# Substitutions in a nanobody against a phage protein

Target, a phage protein: MKIKIEKEMNLPELIQWAWDNPKLSGNKRFYSNDVERNCCVTFDVDSILCNVTGYVSINDKFTVQEEI

Starting nanobody, numbered sequentially along its chain: QVQLQESGGGLVQAGGSLRLSCAASGTIFIINIMGWYRQAPGKEREFVATINTDGSAKYADSVKGRFTISRDNAKNTVYLQMNSLKPEDTAVYYCAVLAIVRDPGGSLYNYWGQGTQVTVSS

Structure prediction before any mutation:
Amino acid sequence: MKIKIEKEMNLPELIQWAWDNPKLSGNKRFYSNDVERNCCVTFDVDSILCNVTGYVSINDKFTVQEEI
Amino acid sequence: QVQLQESGGGLVQAGGSLRLSCAASGTIFIINIMGWYRQAPGKEREFVATINTDGSAKYADSVKGRFTISRDNAKNTVYLQMNSLKPEDTAVYYCAVLAIVRDPGGSLYNYWGQGTQVTVSS
Repeated sequence: MKIKIEKEMNLPELIQWAWDNPKLSGNKRFYSNDVERNCCVTFDVDSILCNVTGYVSINDKFTVQEEI
Repeated sequence: QVQLQESGGGLVQAGGSLRLSCAASGTIFIINIMGWYRQAPGKEREFVATINTDGSAKYADSVKGRFTISRDNAKNTVYLQMNSLKPEDTAVYYCAVLAIVRDPGGSLYNYWGQGTQVTVSS
């Protein structure tokens, strides 16, 4: 049985999560929970360097889904 | 806002070793990931190695067992120890960092160095 949960993360936590979960993070867009900022982060599948659309800051929060 | 200074490249015979260094300076809050990429003439830039703040590392298959990445967080410096060098390792090696800078709000950026040439002769 698979259960999806949501976790809210700040930017350093998101980067660490992407490092630890490359199959889940690669080529996905992670948007700030503040919809008015209209900014997102993506991660390279292999090297975990990221690309930023707009300005993403340490104060932004992101919601990721995990399966248990 | 962040400057990267690479050093340590040069000419070496096959089987030899080189150690690359890249120091980051500027208005840095956190450098989350540091790494090395390389580009040979006429080829696309390729991933070599990256290292997280906790010291865990990832390597391209072509360099595993021969190259070792490390970092000194106090100096904001990343190193690449390259052993058992082969002519196919000949390339310009680029330092790259993923960093949060000290601007209002602490923004995230990628930064790239200017590159340092490594030439491995047979």

All structures here are computed, and each substitution's effect is inferred from the predicted interface rather than measured.

## Round 1: N52S/N110S

The binder's Asn52, in CDR2, hydrogen-bonds to target Gln16 and rests against Trp19. Its Asn110, in CDR3, contacts target Cys50 and bonds to that residue's backbone. Is N52S/N110S predicted to enhance binding?

Result: No, predicted binding falls, and the starting design remains the parent sequence. The variant cannot be placed reliably on the target. Serine may be too short to keep these bonds, though either substitution could be responsible.

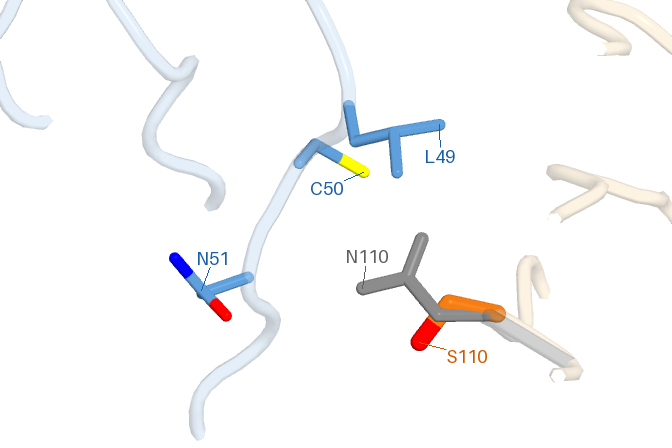
N110S overlaid on the parent pose near target Leu49, Cys50 and Asn51, with the old side chain gray, the new one orange and the target blue. Only one of the repeated predictions is pictured each time, with dashes for its possible hydrogen bonds; some don't hold up in repeat predictions, and the text doesn't count them.

## Round 2: S56K/G105H

Ser56 in CDR2 hydrogen-bonds to target Trp19, while the backbone of Gly105 in CDR3 bonds to target Ser57 and Ile58. Does S56K/G105H raise predicted binding?

Result: It does, and both substitutions enter the parent sequence. Lys56 only grazes Trp19, and His105 keeps just the Ser57 bond, but binder Ile100 now reaches target Ile58. That nonpolar contact may outweigh the lost bonds; neither substitution can be credited alone.

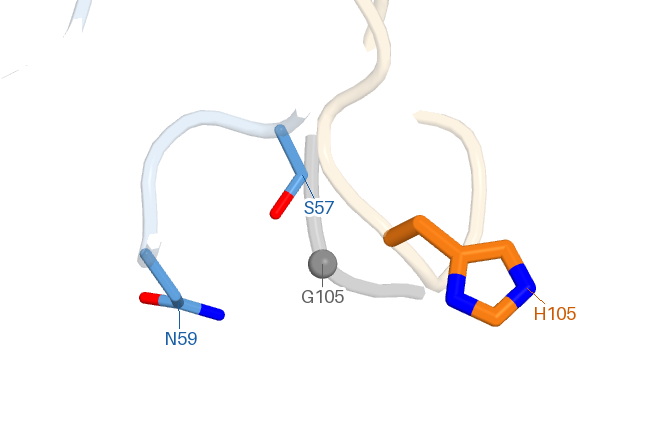
G105H beside target Ser57 and Asn59.

## Round 3: F29E

Phe29 in CDR1 lies against target Ile58. Would you rate F29E as positive, negative or null for predicted affinity?

Result: Null, most likely, so Phe29 stays. Glu29 hardly reaches Ile58, which suggests that the aromatic contact contributes little.

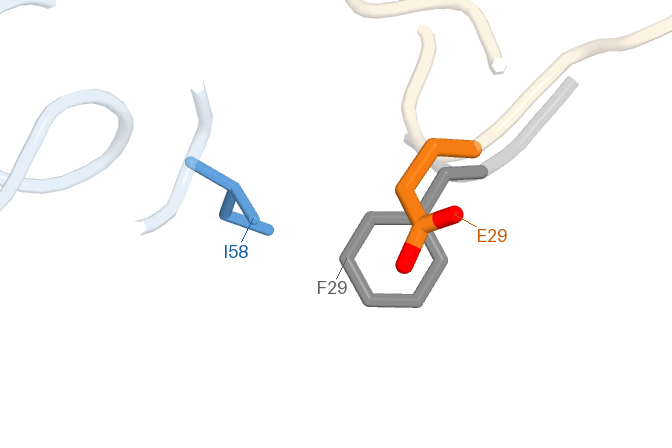
F29E beside target Ile58.

## Round 4: N52K/L108R

Binder Asn52 engages target Gln16 and Trp19, and Leu108 in CDR3 sits among target Leu11, Ile15 and Cys50. Is N52K/L108R predicted to be a poorer binder than the parent sequence?

Result: Yes, a much poorer one in the model, and it is dropped. No dependable complex emerges. Long, charged side chains probably suit one or both sites badly, but this round cannot separate them.

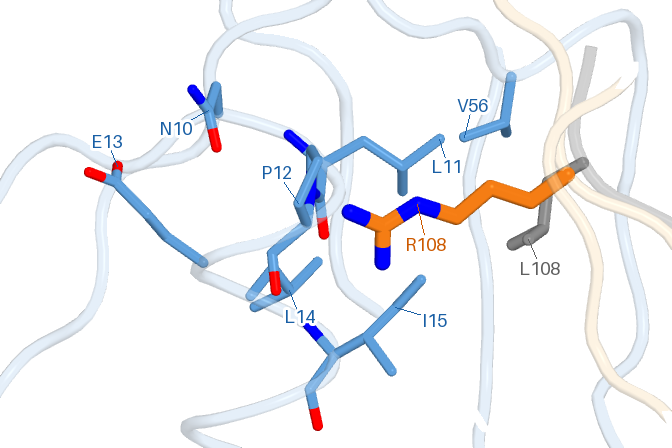
L108R overlaid on the parent pose near target Leu11, Pro12, Ile15 and Val56.

## Round 5: L108R

Here only binder Leu108 changes, at its contact with target Leu11, Ile15 and Cys50. Is modelled binding increased, decreased or unchanged by L108R?

Result: Decreased, sharply, so leucine stays. Arginine alone is enough to leave the binding position unresolved, probably because it brings a charge into a hydrophobic patch. The effect of N52K remains unknown.

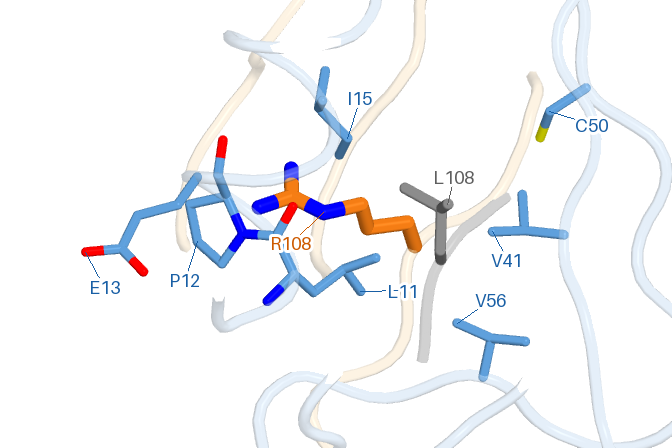
L108R overlaid on the parent pose near target Leu11, Ile15, Val41 and Cys50.

## Round 6: A57I/I100R

Ala57 in CDR2 brushes target Trp19, and Ile100 in CDR3 covers target Leu11, Pro12 and Ile58. Could you tell me whether A57I/I100R is expected to weaken or strengthen the binder's grip?

Result: It greatly weakens the predicted grip and is discarded. The model finds no trustworthy arrangement. A charge against three nonpolar residues is a plausible cause, although extra bulk at binder position 57 may contribute.

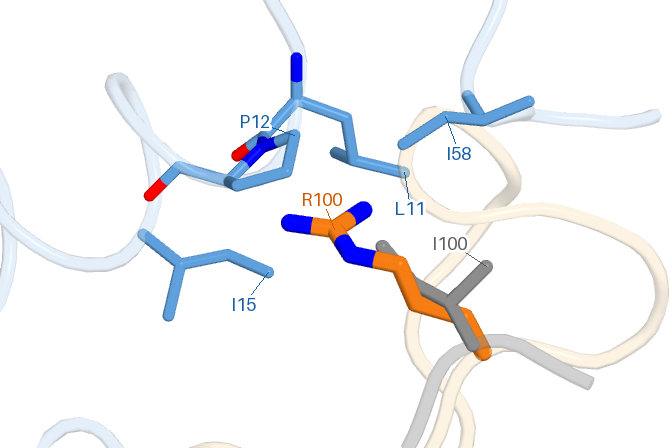
I100R overlaid on the parent pose near target Leu11, Pro12, Ile15 and Ile58.

## Round 7: G35R/I51E

Gly35 in CDR1 makes slight contact with target Ile48, as Ile51 in CDR2 does with target Trp19. Does G35R/I51E enhance binding in the model?

Result: No, predicted binding drops steeply, with no reliable placement, and the parent sequence stands. The slight original contacts do not explain this. Arginine may lack room, or glutamate may disturb the nanobody's core, where this isoleucine usually points.

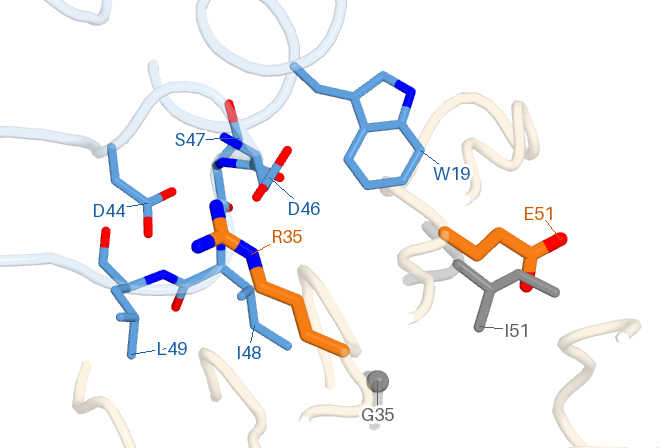
G35R/I51E overlaid on the parent pose near target Trp19, Asp46, Ile48 and Leu49.

## Round 8: N32D/P104D

Asn32 in CDR1 rests on target Ile15, while Pro104 in CDR3 has no lasting contact with the target. Does N32D/P104D raise predicted binding?

Result: It doesn't; predicted binding is far lower, and neither substitution is kept. The complex becomes uncertain. A negative charge beside Ile15 could be costly, as could losing the proline's restraint on the loop.

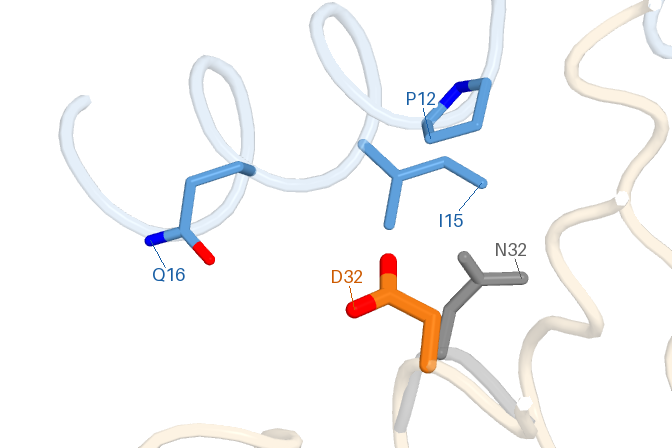
N32D overlaid on the parent pose near target Pro12, Ile15 and Gln16.

## Round 9: T50A

Thr50 in CDR2 presses against target Trp19 and Ile48. Is T50A positive, negative or null for predicted affinity?

Result: Positive, most likely, and Ala50 joins the parent sequence. Alanine keeps both contacts. Binder Phe47 now meets target Ile48, binder Lys58 bonds to the backbone of target Asp46, and binder Leu108 reaches target Val52. A smaller side chain without a hydroxyl may let these nonpolar surfaces settle closer.

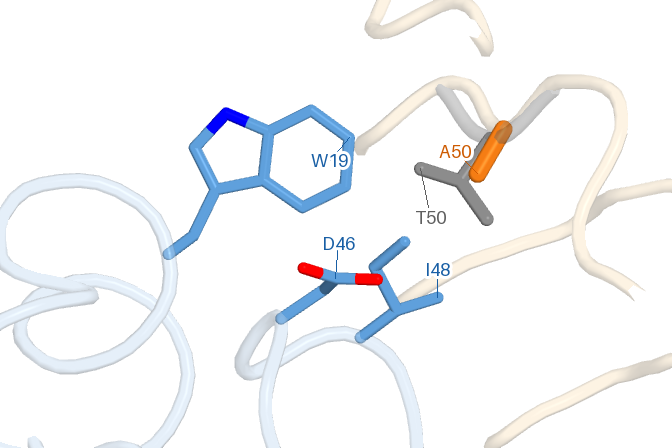
T50A beside target Trp19, Asp46 and Ile48.

## Round 10: D54E/D103G/S107G

Asp54 in CDR2 skims target Gln16. In CDR3, Asp103 skims target Tyr55 and Ser107 hydrogen-bonds to it. Is D54E/D103G/S107G expected to bind more poorly than the parent sequence?

Result: No, it is a better binder by prediction, and all three carry forward. Glu54 still skims Gln16, Gly103 has no persistent contact, and Gly107 lightly touches target Val56 and Ser57. Binder Gly106 loses its backbone bond to target Ile58. These contacts do not explain the gain, though the glycines might relieve loop strain.

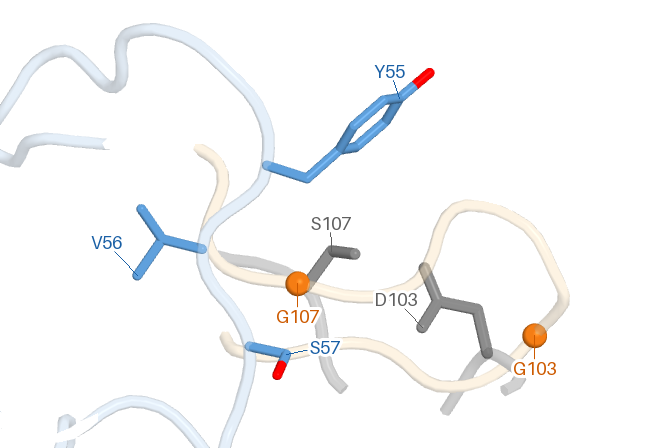
S107G and D103G near target Tyr55, Val56 and Ser57.

## Round 11: I33P/K58N/G106P

Ile33 in CDR1 and Lys58 in CDR2 both lie against target Trp19 and Ile48, and Lys58 bonds to the backbone of target Trp19 and Asp46. Gly106 in CDR3 grazes target Val56. Does I33P/K58N/G106P leave modelled binding increased, decreased or unchanged?

Result: Decreased, by a wide margin, so none is kept. The prolines retain those contacts, but Asn58 loses both bonds and Ile48. Binder Phe47 also leaves Ile48 and binder Asn52 loses its bond to target Gln16, though binder Ile100 gains target Ile15. Asparagine probably lacks lysine's reach, and the prolines may also distort their loops.

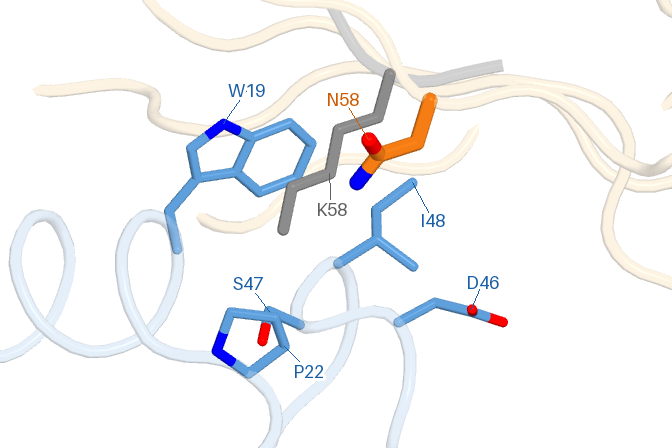
K58N near target Trp19, Pro22, Asp46 and Ile48.

## Round 12: T53R/I100D

Thr53 in CDR2 just reaches target Gln16, and binder Ile100 sits on target Leu11 and Pro12. Could you say whether T53R/I100D weakens or strengthens the predicted grip?

Result: It weakens the modelled grip severely and is set aside, with no credible docking. Both charges tried at position 100 accompany large losses, suggesting a need for a nonpolar side chain, although neither is tested alone.

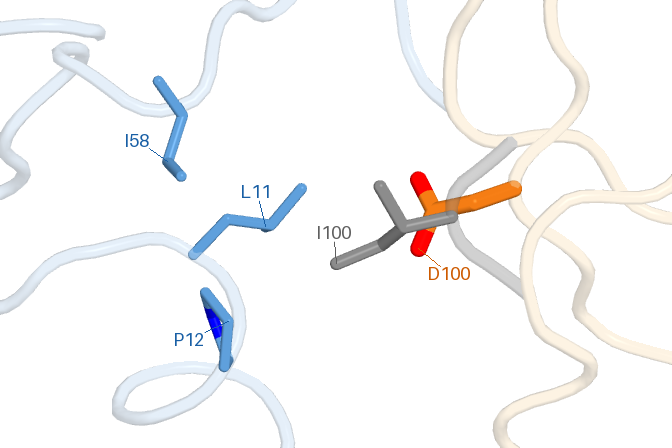
I100D overlaid on the parent pose near target Leu11, Pro12 and Ile58.

## Round 13: L108N

Binder Leu108 nestles among target Leu11, Ile15, Val41, Cys50 and Val52, and forms a backbone hydrogen bond with target Val56. Is L108N predicted to enhance binding?

Result: No, predicted binding is greatly reduced, and leucine stays. Asn108 merely brushes target Asn51. Binder Leu98 and Tyr109 pick up target Leu49 and Val52 respectively, but binder Ala50 and Lys58 lose target Ile48, and the Lys58 bond to target Asp46 disappears. Asparagine is uncharged and near leucine's size, so polarity itself appears unwelcome here.

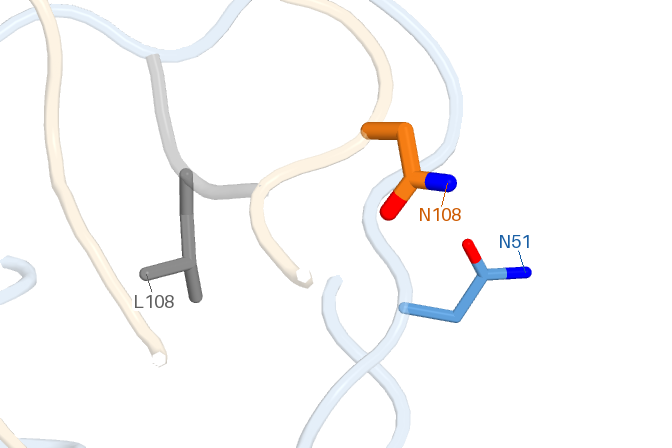
L108N near target Asn51, with the earlier binder overlaid on the new pose.

## Round 14: A57T

Binder Ala57 has only a glancing contact with target Trp19. Does A57T raise predicted binding?

Result: It doesn't; predicted binding is flat, and alanine stays. Thr57 is equally peripheral, which probably explains the tolerance. Neighboring Lys56 now leans on Trp19, without evident benefit.

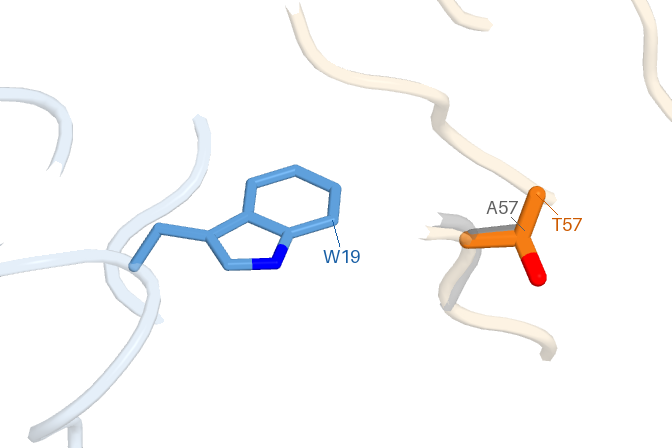
A57T beside target Trp19.

## Round 15: R102L/N110K

Arg102 in CDR3 has no regular target contact. Binder Asn110 rests against target Leu49 and bonds to the backbone of Cys50. How would you rate R102L/N110K for predicted affinity: positive, negative or null?

Result: Positive, most likely, and both enter the parent sequence. Leu102 stays clear of the target, while Lys110 keeps Leu49 and bonds instead to target Asn51. Binder Ile30 loses target Pro12, and binder Ile33 and Ala50 lose target Ile48. Lysine's hydrocarbon stem and polar tip may suit Leu49 and Asn51, but R102L could also contribute.

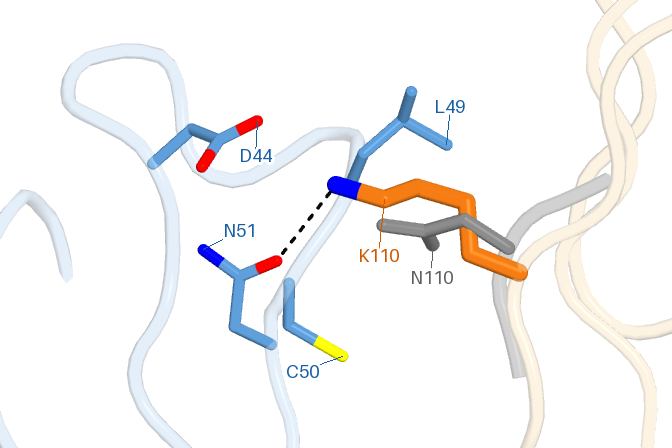
N110K near target Asp44, Leu49, Cys50 and Asn51.

## Round 16: A57T/H105E

Binder Ala57 grazes target Trp19, and binder His105 now grazes target Tyr55. Is A57T/H105E a poorer predicted binder than the parent sequence?

Result: No, a roughly equivalent one in the model, and it is not adopted. Both new side chains remain marginal, which may be why they are tolerated. Binder Ile33, Glu54 and Lys56 gain contact with target Leu49, Gln16 and Trp19 respectively, to no clear advantage.

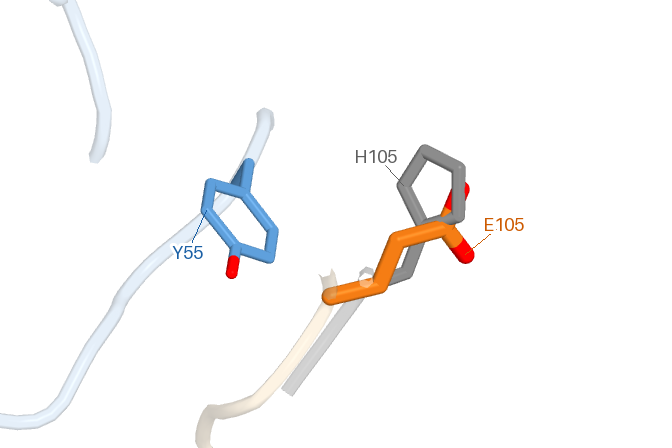
H105E beside target Tyr55.

## Round 17: V101I

Val101 in CDR3 makes no consistent contact with the target. Is computed binding increased, decreased or unchanged by V101I?

Result: Essentially unchanged, so valine stays. Ile101 also remains off the target, and its extra carbon presumably has nothing there to engage.

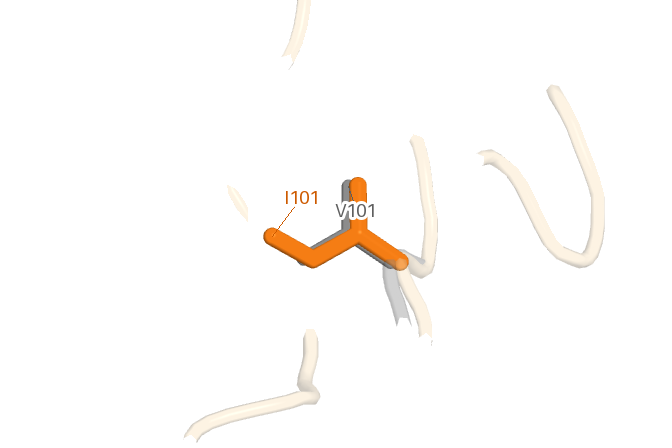
V101I, with no target residue close enough to draw.

## Round 18: I33L/L98E/Y109N

Binder Ile33 contacts target Ile15 and Trp19. In CDR3, Leu98 lies against target Ile15 and Cys50, and Tyr109 brushes target Tyr55. Could you tell me whether I33L/L98E/Y109N should weaken or strengthen the modelled grip?

Result: It weakens the predicted grip drastically and is not kept. The binder finds no settled position. Glutamate against a nonpolar surface is the likeliest culprit, but the three effects cannot be separated.

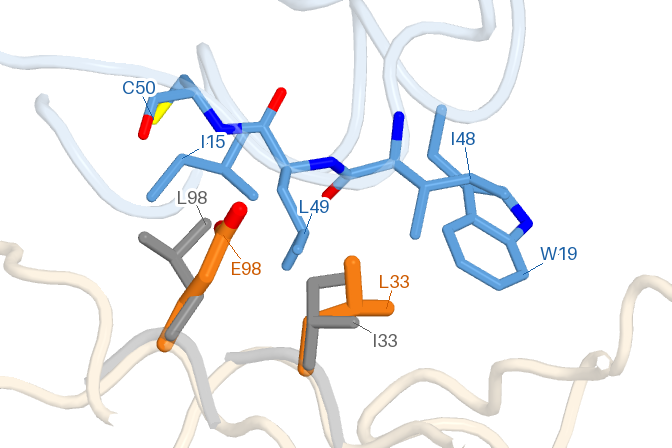
I33L and L98E overlaid on the parent pose near target Ile15, Trp19, Ile48 and Cys50.

## Round 19: K56R/A57L/L108D

Binder Lys56 and Ala57 lightly touch target Trp19. Binder Leu108 contacts target Leu11, Ile15 and Val52, with a backbone bond to Val56. Does K56R/A57L/L108D enhance predicted binding?

Result: No, predicted binding falls far, no reliable complex forms, and the parent sequence stands. Aspartate in the hydrophobic patch probably suffices, given the arginine and asparagine results, though the CDR2 substitutions may add to the loss.

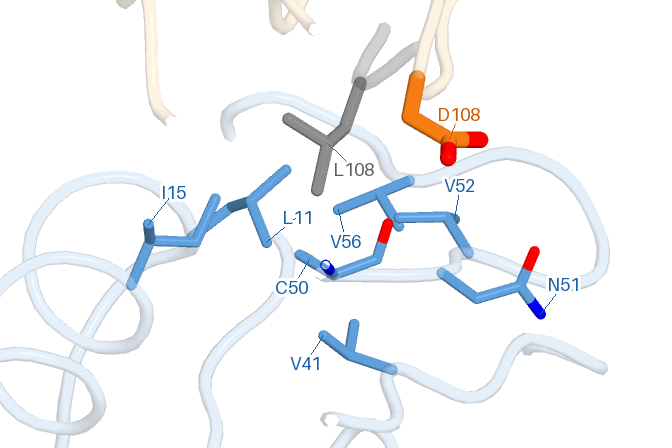
L108D near target Leu11, Ile15, Val52 and Val56.

## The final design

The best design carries T50A/D54E/S56K/R102L/D103G/G105H/S107G/N110K. It is predicted to bind far better than the starting nanobody, with moderate confidence in the modelled interface.

Final sequence: QVQLQESGGGLVQAGGSLRLSCAASGTIFIINIMGWYRQAPGKEREFVAAINTEGKAKYADSVKGRFTISRDNAKNTVYLQMNSLKPEDTAVYYCAVLAIVLGPHGGLYKYWGQGTQVTVSS

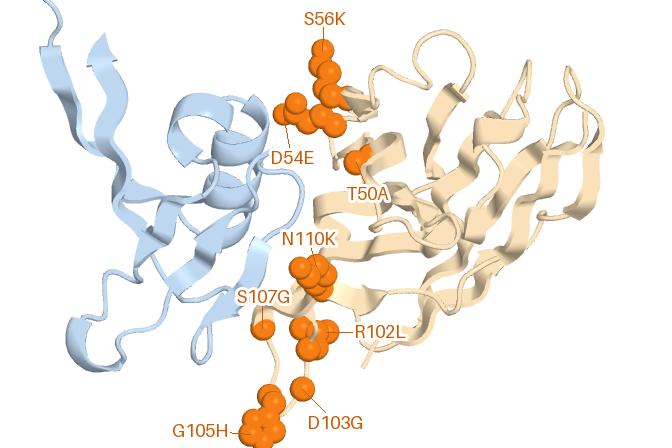
The whole final complex, with the target pale blue, the binder pale orange and side chains that differ from the start as orange spheres.

## What this target wants from a binder

The predictions favor nonpolar CDR3 side chains over target Leu11, Pro12, Ile15, Cys50 and Val52. The evidence is clearest for binder Leu108, where arginine and asparagine each cause a large predicted loss alone. Binder Leu98 and Ile100 appear to need similar chemistry, though they change only in combinations.

Around target Trp19, the predictions favor a small alanine at binder position 50. They also support, less directly, keeping binder Asn52 for its bond to target Gln16 and binder Lys58 for its reach to the Trp19 backbone. Binder Asn32 and Ile33 cover target Ile15, while framework Tyr37, Phe47 and Trp112 cover target Ile48 and Leu49. Binder Lys110, favored as part of a pair, spans target Leu49 and Asn51.

Binder positions 29, 57, 101 and 105 tolerate some substitutions without predicted gain. Above all, the predictions argue against charged or polar side chains on the hydrophobic patch, and more tentatively against new charges at binder positions 32, 35 and 51.